Mutating a minibinder against an ester cyclase

The target is an ester cyclase from the Terrabacteria group: MPAEESKAVIRRFYELLKEYWRTGNVDLFDEVVSPSVVHHGPGLPSDMAGLKQVLPMFRAAFPDMRVTFEEMIAEGDVVADRITVHATHQGEMMGIPASGRRVRFTEIHIARVEGGKIVERWSEWDELGLLQQIGAIPSPAGSRS

The starting binder is a 70-residue miniprotein: SLSLMSFFWILAQFAKNNSDEETRELLKYMKDYLREKFKEKGWSDEEIEDILESLEEFVEYLLAKKRANQ

The two are predicted to dock like this:
Amino acid sequence: MPAEESKAVIRRFYELLKEYWRTGNVDLFDEVVSPSVVHHGPGLPSDMAGLKQVLPMFRAAFPDMRVTFEEMIAEGDVVADRITVHATHQGEMMGIPASGRRVRFTEIHIARVEGGKIVERWSEWDELGLLQQIGAIPSPAGSRS
Amino acid sequence: SLSLMSFFWILAQFAKNNSDEETRELLKYMKDYLREKFKEKGWSDEEIEDILESLEEFVEYLLAKKRANQ
């Protein structure tokens, strides 16, 4: 697949992510994500059904989430992107009660595209930074109590 | 890679479905595992224990919340 076509799929994915955040409709992703997708992300489900089950929790926790698109590069059917997430922690996330704090953290993703759909995706993100910003764990300068 | 959020999530789900004693035992196991893993990543003992104490506080929150709902 030409690199520009692969990049277009990823751009569409982020458009659908924005629309999902507005509407709550997880099935929007079916346009660009294979039903047999394999996801590689620490602590997240590896399949489509699991991803669709956890995504509403993130939406509820961060209802004002938005993404700043920083960079995207591609070679053939593989696309890498770097984004910044902006949100306010307004709902329960993984059992952690809402803190009301504003958060900003970065993510890097690699995706493989086949037949106009994402078939495999690798995600890495600043999880420690997020947990520190919402107060679930102390910042590095924090003291024990 | 290591995911602290997954440990928070596992503890939250486990506490709902298991006894307080079992949840504290799981926490003890998780703390030993995380201590070793953060040491491997080069974290200081102080940084590690701060994170582990935050997990302890989270478990106590979960158990207190469970008692309030009973």

All structures and outcomes here are computed rather than measured, so read each effect on binding as a prediction.

Would the S1R and E49L mutations hurt the binder's grip on the target?

Result: No, predicted binding holds about steady. Binder S1 only grazes target P42, whereas R1 rests against it and forms a salt bridge with target E124. Binder F8 also gains target L131, while position 49 has no lasting contact either way. The added contacts bring no clear benefit, and the starting design remains the running best.

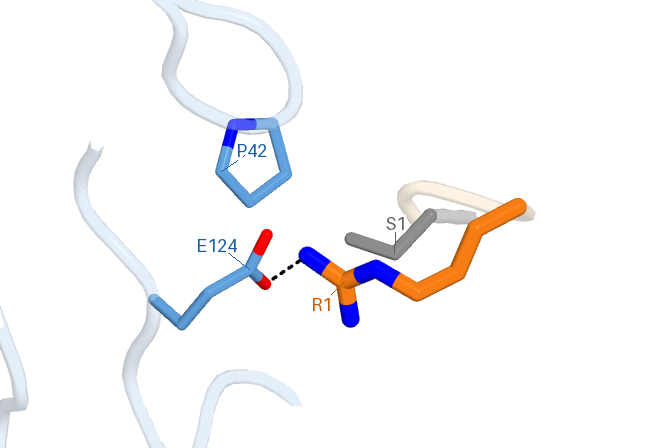
S1R is shown beside target P42 and E124, with the old side chain gray, the new one orange and target residues blue. Dashes in these pictures mark polar contacts in a single prediction; some don't hold up in repeat predictions, and the text doesn't count them.

Does W9G make the binder–target association less stable?

Result: Yes, the modeled association becomes far less stable. W9, in the binder's first helix, lies against target V54 and M94, and with glycine the candidate has no reliable placement. Removing that large hydrophobic side chain seems costly when nothing else changes. The candidate is dropped.

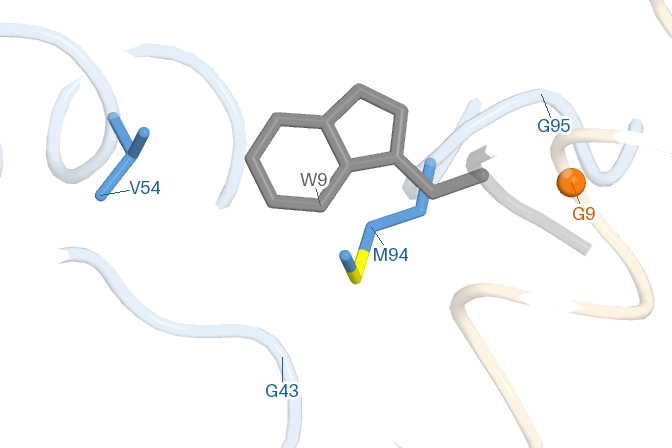
W9G is shown with target G43, V54, M94 and G95.

Is the interaction with the target likely to be reinforced by S3Q and E49K?

Result: No, it is predicted to be undermined, and neither mutation is kept. Binder S3, just ahead of the first helix, touches target P42 and hydrogen-bonds to target E127. Glutamine may be too long to preserve that bond, but the new geometry is uncertain, and the charge reversal at binder position 49 could also matter.

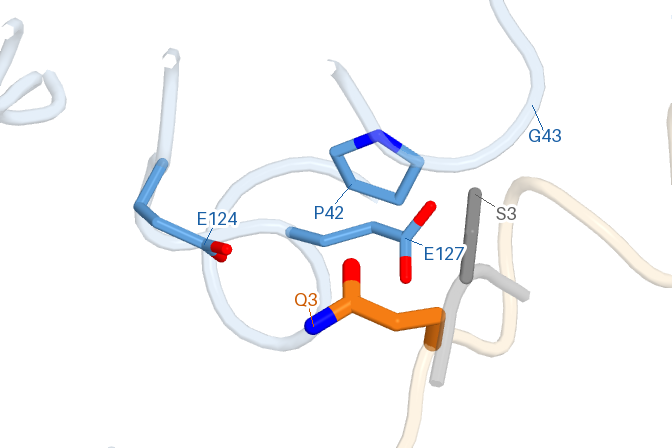
S3Q is shown with target P42, G43, E124 and E127.

Would a candidate carrying E47N and E49F loosen the binder's hold?

Result: No, binding is expected to stay about level. Both positions lie in the binder's third helix. E47 brushes target P140, while neither N47 nor F49 engages the target consistently, so little seems to be at stake. The running best is unchanged.

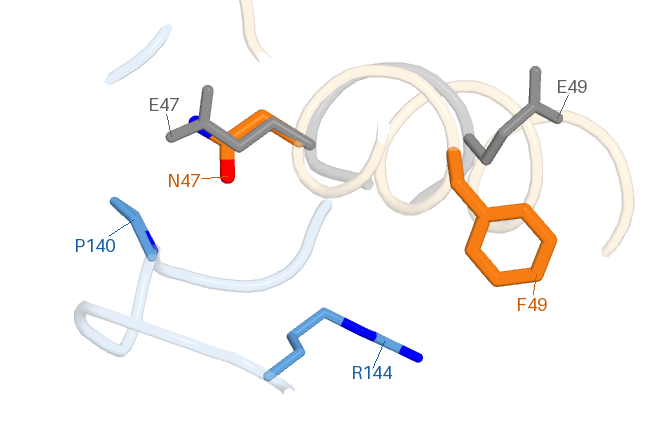
E49F and E47N are shown with target P140 and R144.

Do S1Y, E49D and S54W destabilize the association?

Result: Yes, computed stability falls sharply, and the candidate is set aside. Binder S54, in the third helix, sits against target I137, where tryptophan may be too bulky. No dependable bound structure emerges to confirm this, and the other two mutations may share the blame.

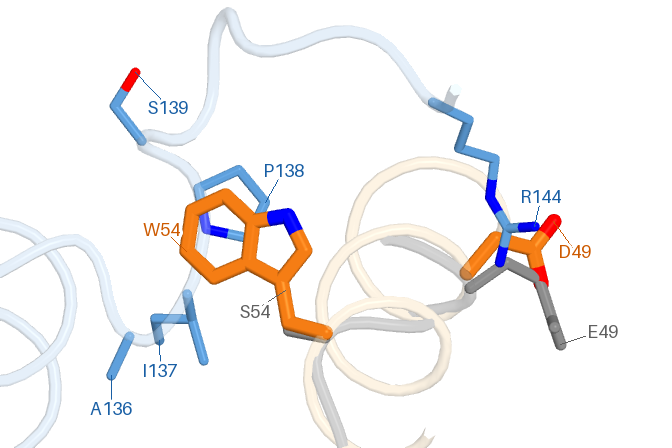
S54W and E49D are overlaid on the earlier pose, near target A136, I137 and P138.

Is Y61S likely to strengthen the interaction?

Result: No, the prediction is a weaker interaction, so Y61 stays. This tyrosine in the binder's third helix leans on target P97. Aromatic rings pair well with proline, and serine is probably too small to substitute, although the candidate's placement is unresolved.

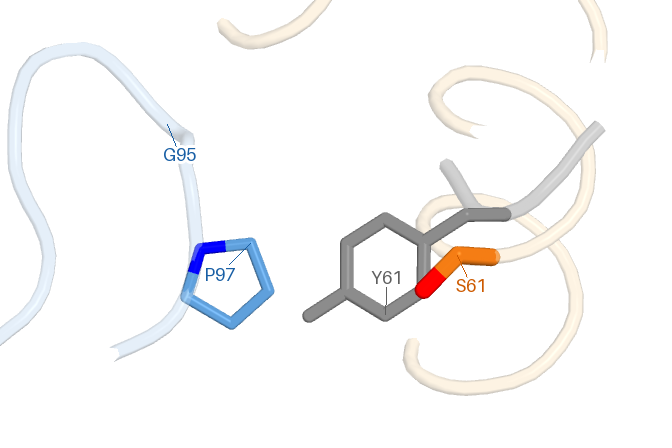
Y61S is shown with target G95 and P97.

Would combining W9G, A12S and S54A hurt the binder's grip?

Result: No, it improves the predicted grip, and this candidate becomes the running best. Binder G9 loses target V54 and only skims M94. Binder S12, like the alanine before it, lightly touches target M94 and G95, and binder A54 keeps the contact with target I137. Elsewhere, binder S6 gains a hydrogen bond to the backbone of target G43, and binder D50 no longer rests on target P138.

Alanine may suit the nonpolar I137 better than serine does, but no candidate isolates that change. Since W9G alone is strongly unfavorable, a mutation's fate evidently depends on its company.

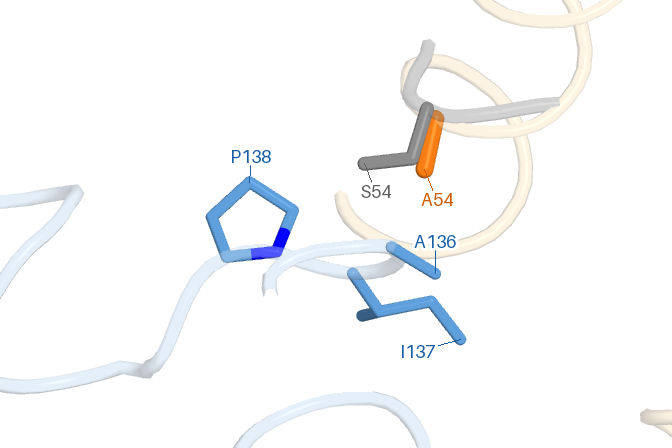
S54A is shown with target A136, I137 and P138.

Do L2D and L4N make the association less stable?

Result: Yes, it is predicted to be much less stable, so both leucines stay. Binder L2 hardly reaches target P42, but binder L4 lies against target L131 and hydrogen-bonds through its backbone to target E127. The candidate has no clear bound arrangement. Polar replacements plausibly sacrifice hydrophobic contact, though their effects cannot be separated.

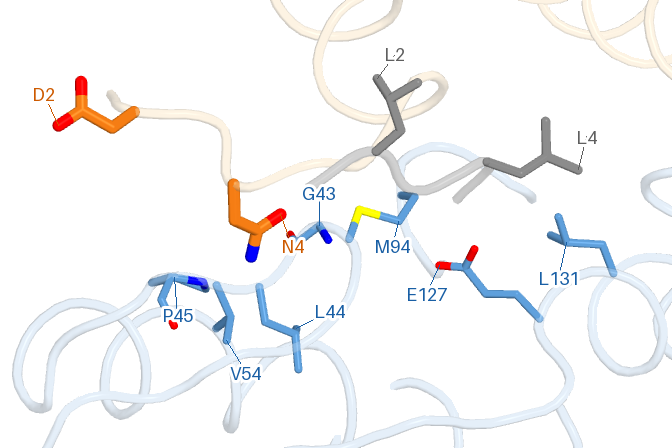
L4N and L2D are overlaid on the earlier pose, with target residues including G43, E127 and L131.

Are S1L and S3Y likely to reinforce the interaction?

Result: No, they severely undermine the modeled interaction and are discarded. In the running best, binder S1 hydrogen-bonds to the backbone of target G41, and binder S3 to target E127. Larger side chains may disrupt both bonds, though the new structure is too uncertain to tell. Both candidates that replace S3 fare poorly, hinting that a small hydroxyl group suits this spot.

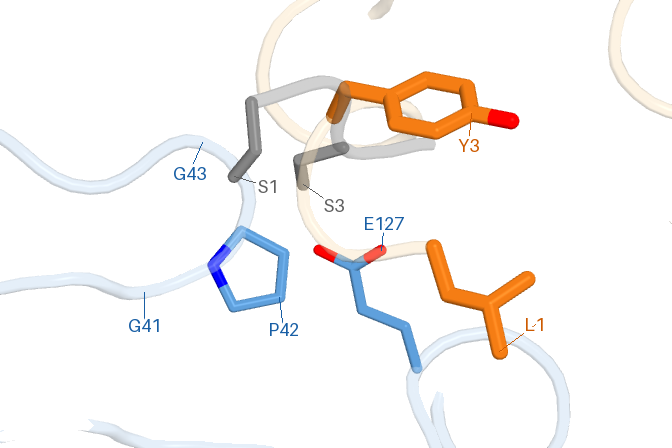
S3Y and S1L are overlaid on the earlier pose, near target G41, P42, G43 and E127.

Would M5D, G9W and E46Y weaken the binder's hold?

Result: Yes, predicted binding weakens greatly, and none is carried forward. Binder M5 nestles among target F58, M93, M94, E127 and L130. Aspartate would put a negative charge in this largely hydrophobic pocket, beside a glutamate. That is a plausible cause, but without a trustworthy structure, neither the restored binder W9 nor the change at the noncontacting position 46 can be excluded.

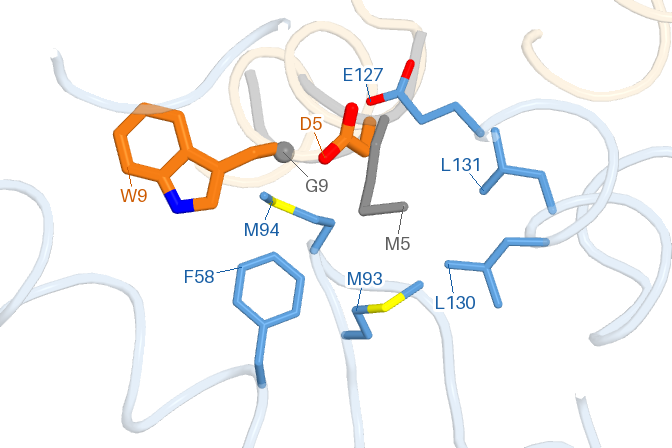
M5D and G9W are overlaid on the earlier pose, with target residues including F58, M93, M94 and E127.

Does M5L make the complex less stable?

Result: No, the computed complex becomes more stable, and M5L joins the running best. Binder L5 retains target F58, M93, M94 and E127, trades L130 for W125, and makes a backbone hydrogen bond to E127. Leucine is still hydrophobic, but branched and less flexible than methionine, which may fit this pocket better.

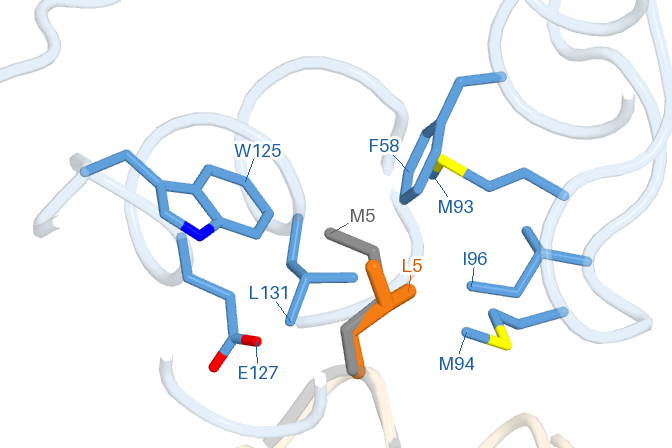
M5L is shown among target residues including F58, M93, M94, W125 and E127.

Is the interaction likely to be reinforced by S6A?

Result: Yes, it is predicted to be reinforced, and S6A is kept. Binder S6 hydrogen-bonds to the backbone of target G43, whereas A6 merely brushes target G43 and E127. The contacts do not explain the gain. Alanine's preference for helices may steady the first helix enough to outweigh the lost bond.

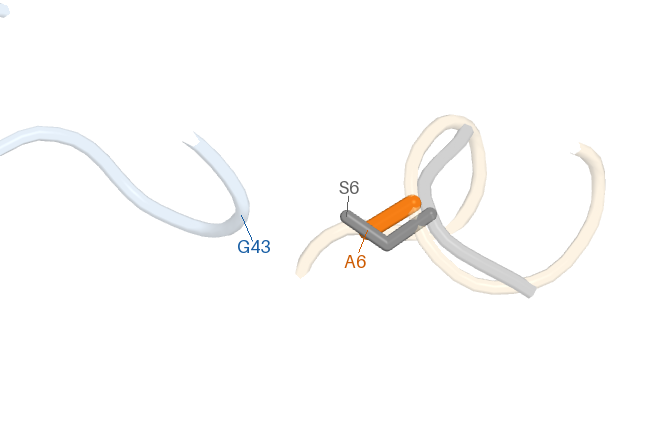
S6A is shown beside target G43.

Would Y61M hurt the binder's grip?

Result: Yes, it is expected to weaken binding, and the tyrosine is retained. Binder M61 still meets target P97, so contact alone seems insufficient. With serine and methionine both falling short, the likely advantage is tyrosine's broad ring against the proline.

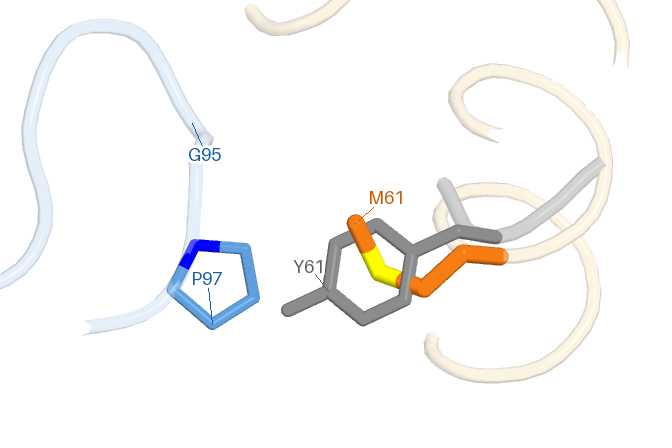
Y61M is shown with target G95 and P97.

Do K37E and L55Y destabilize the association?

Result: No, the modeled association becomes more stable, and both enter the running best. Neither position 37 in the binder's second helix nor 55 in its third makes lasting contact with the target, before or after. Binder L4 does gain target L128, which suggests an indirect adjustment, but neither mutation can be credited alone.

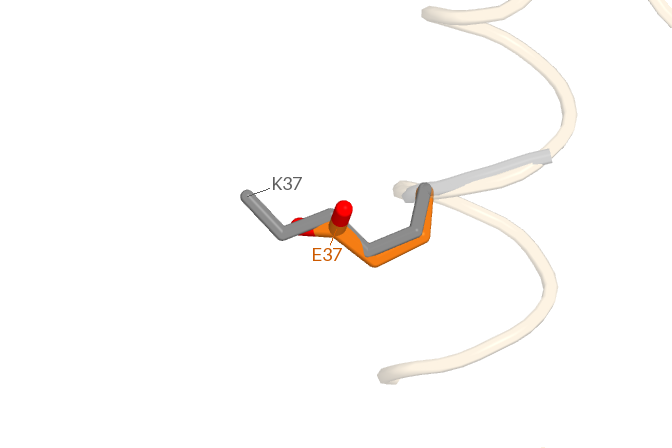
K37E is shown, with no target residue close enough to draw.

Is D20E likely to strengthen the interaction?

Result: No, the predicted interaction is left much as it is. This position in the binder's second helix keeps its charge and does not engage the target in either form, which fits the neutral outcome. D20 stays.

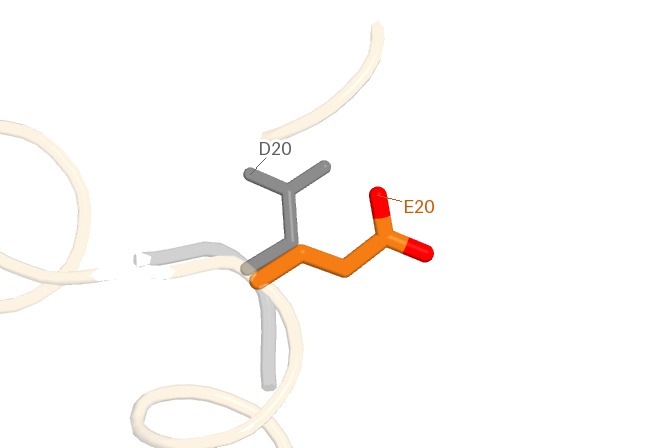
D20E is shown, with no target residue in drawing range.

Would L2F and N18H loosen the binder's hold?

Result: No, computed binding is about the same. Binder F2 only grazes target P42, much as leucine does, and binder loop position 18 has no steady partner on the target. A new hydrogen bond between the backbones of binder G9 and target M94 brings no evident gain, and the running best stands.

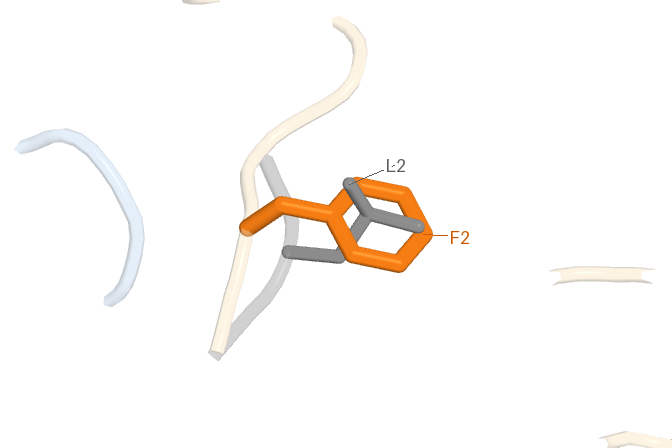
L2F is shown, with no target residue near enough to include.

Do L5A, F58Y and K65E make the association less stable?

Result: Yes, predicted stability drops steeply, and all three are rejected. The candidate cannot be placed reliably, and each mutation is suspect. Alanine probably underfills the pocket that binder L5 occupies. Binder F58 lies on target G95 and I96, where an added hydroxyl may fit poorly. K65E turns the salt-bridge partner of target E92 into a like charge.

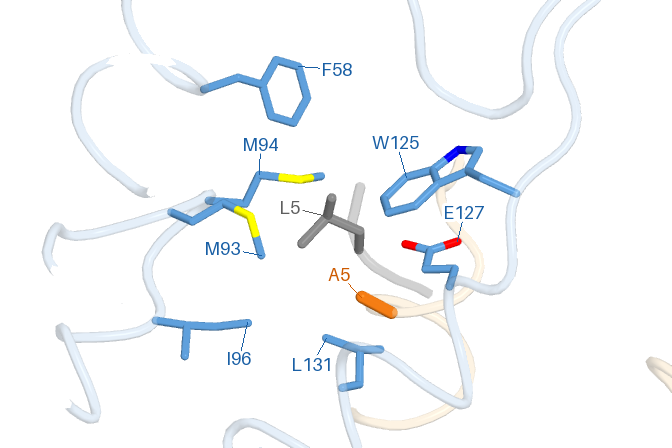
L5A is shown among target residues including F58, M93, M94 and W125.

Are L5P, F8Q and A54G likely to reinforce the interaction?

Result: No, they are predicted to undermine it badly, and none is kept. With no settled structure, the reasons are inferred. Proline lacks a backbone NH and could disrupt the bond from binder L5 to target E127. Glutamine puts a polar group where binder F8 meets target I96, L131, A136 and I137. Glycine removes binder A54's methyl group beside target I137.

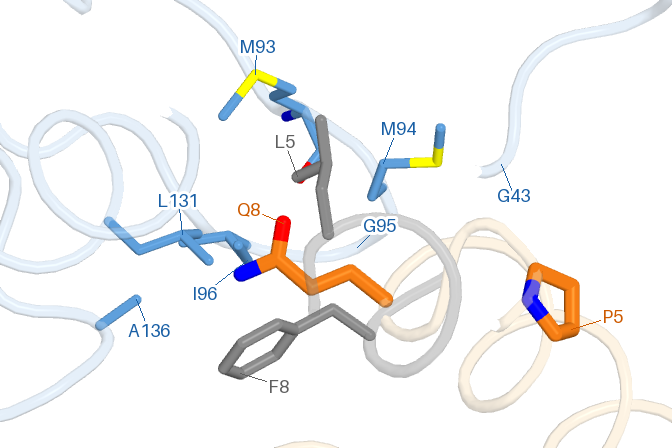
L5P and F8Q are overlaid on the earlier pose, with target residues including M94, I96, L131 and A136.

The overall best carries M5L, S6A, W9G, A12S, K37E, S54A and L55Y. It is predicted to bind far better than the start, with a confidently modeled interface.

Its sequence is: SLSLLAFFGILSQFAKNNSDEETRELLKYMKDYLREEFKEKGWSDEEIEDILEAYEEFVEYLLAKKRANQ

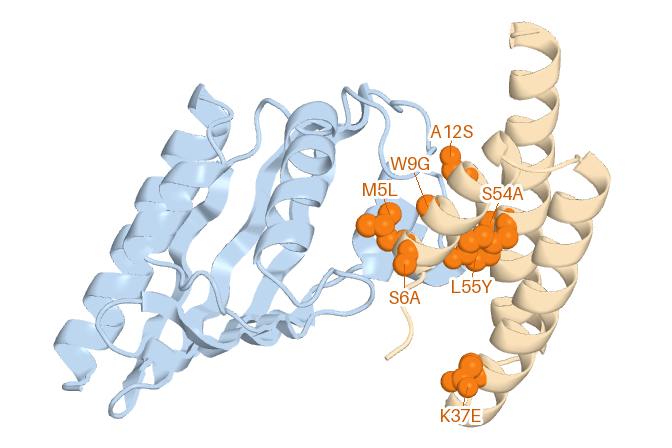
The final complex shows the target in pale blue and the binder in pale orange, with side chains that differ from the start as orange spheres.

The predictions favor a hydrophobic face on the binder's first helix: L4 against target L128 and I137, L5 in the pocket of target F58, M93, M94 and W125, and F8 across target I96, L131, A136 and I137. Target E127 provides a polar anchor, hydrogen-bonding with binder S3 and the backbone of binder L4 and L5. At binder position 6, alanine is preferred to serine.

Beyond that helix, the favored design sets binder W43 on target L128, and binder I51 and a small A54 on target I137. Binder F58 covers target G95 and I96, the binder's aromatic Y61 meets target P97, and its positive K65 pairs with target E92. The predictions argue against losing the ring at binder position 61. Less directly, since these mutations come in groups, they disfavor bulk at 3 or 54, polar residues at 4, 5 or 8, alanine or proline at 5, and a negative charge at 65.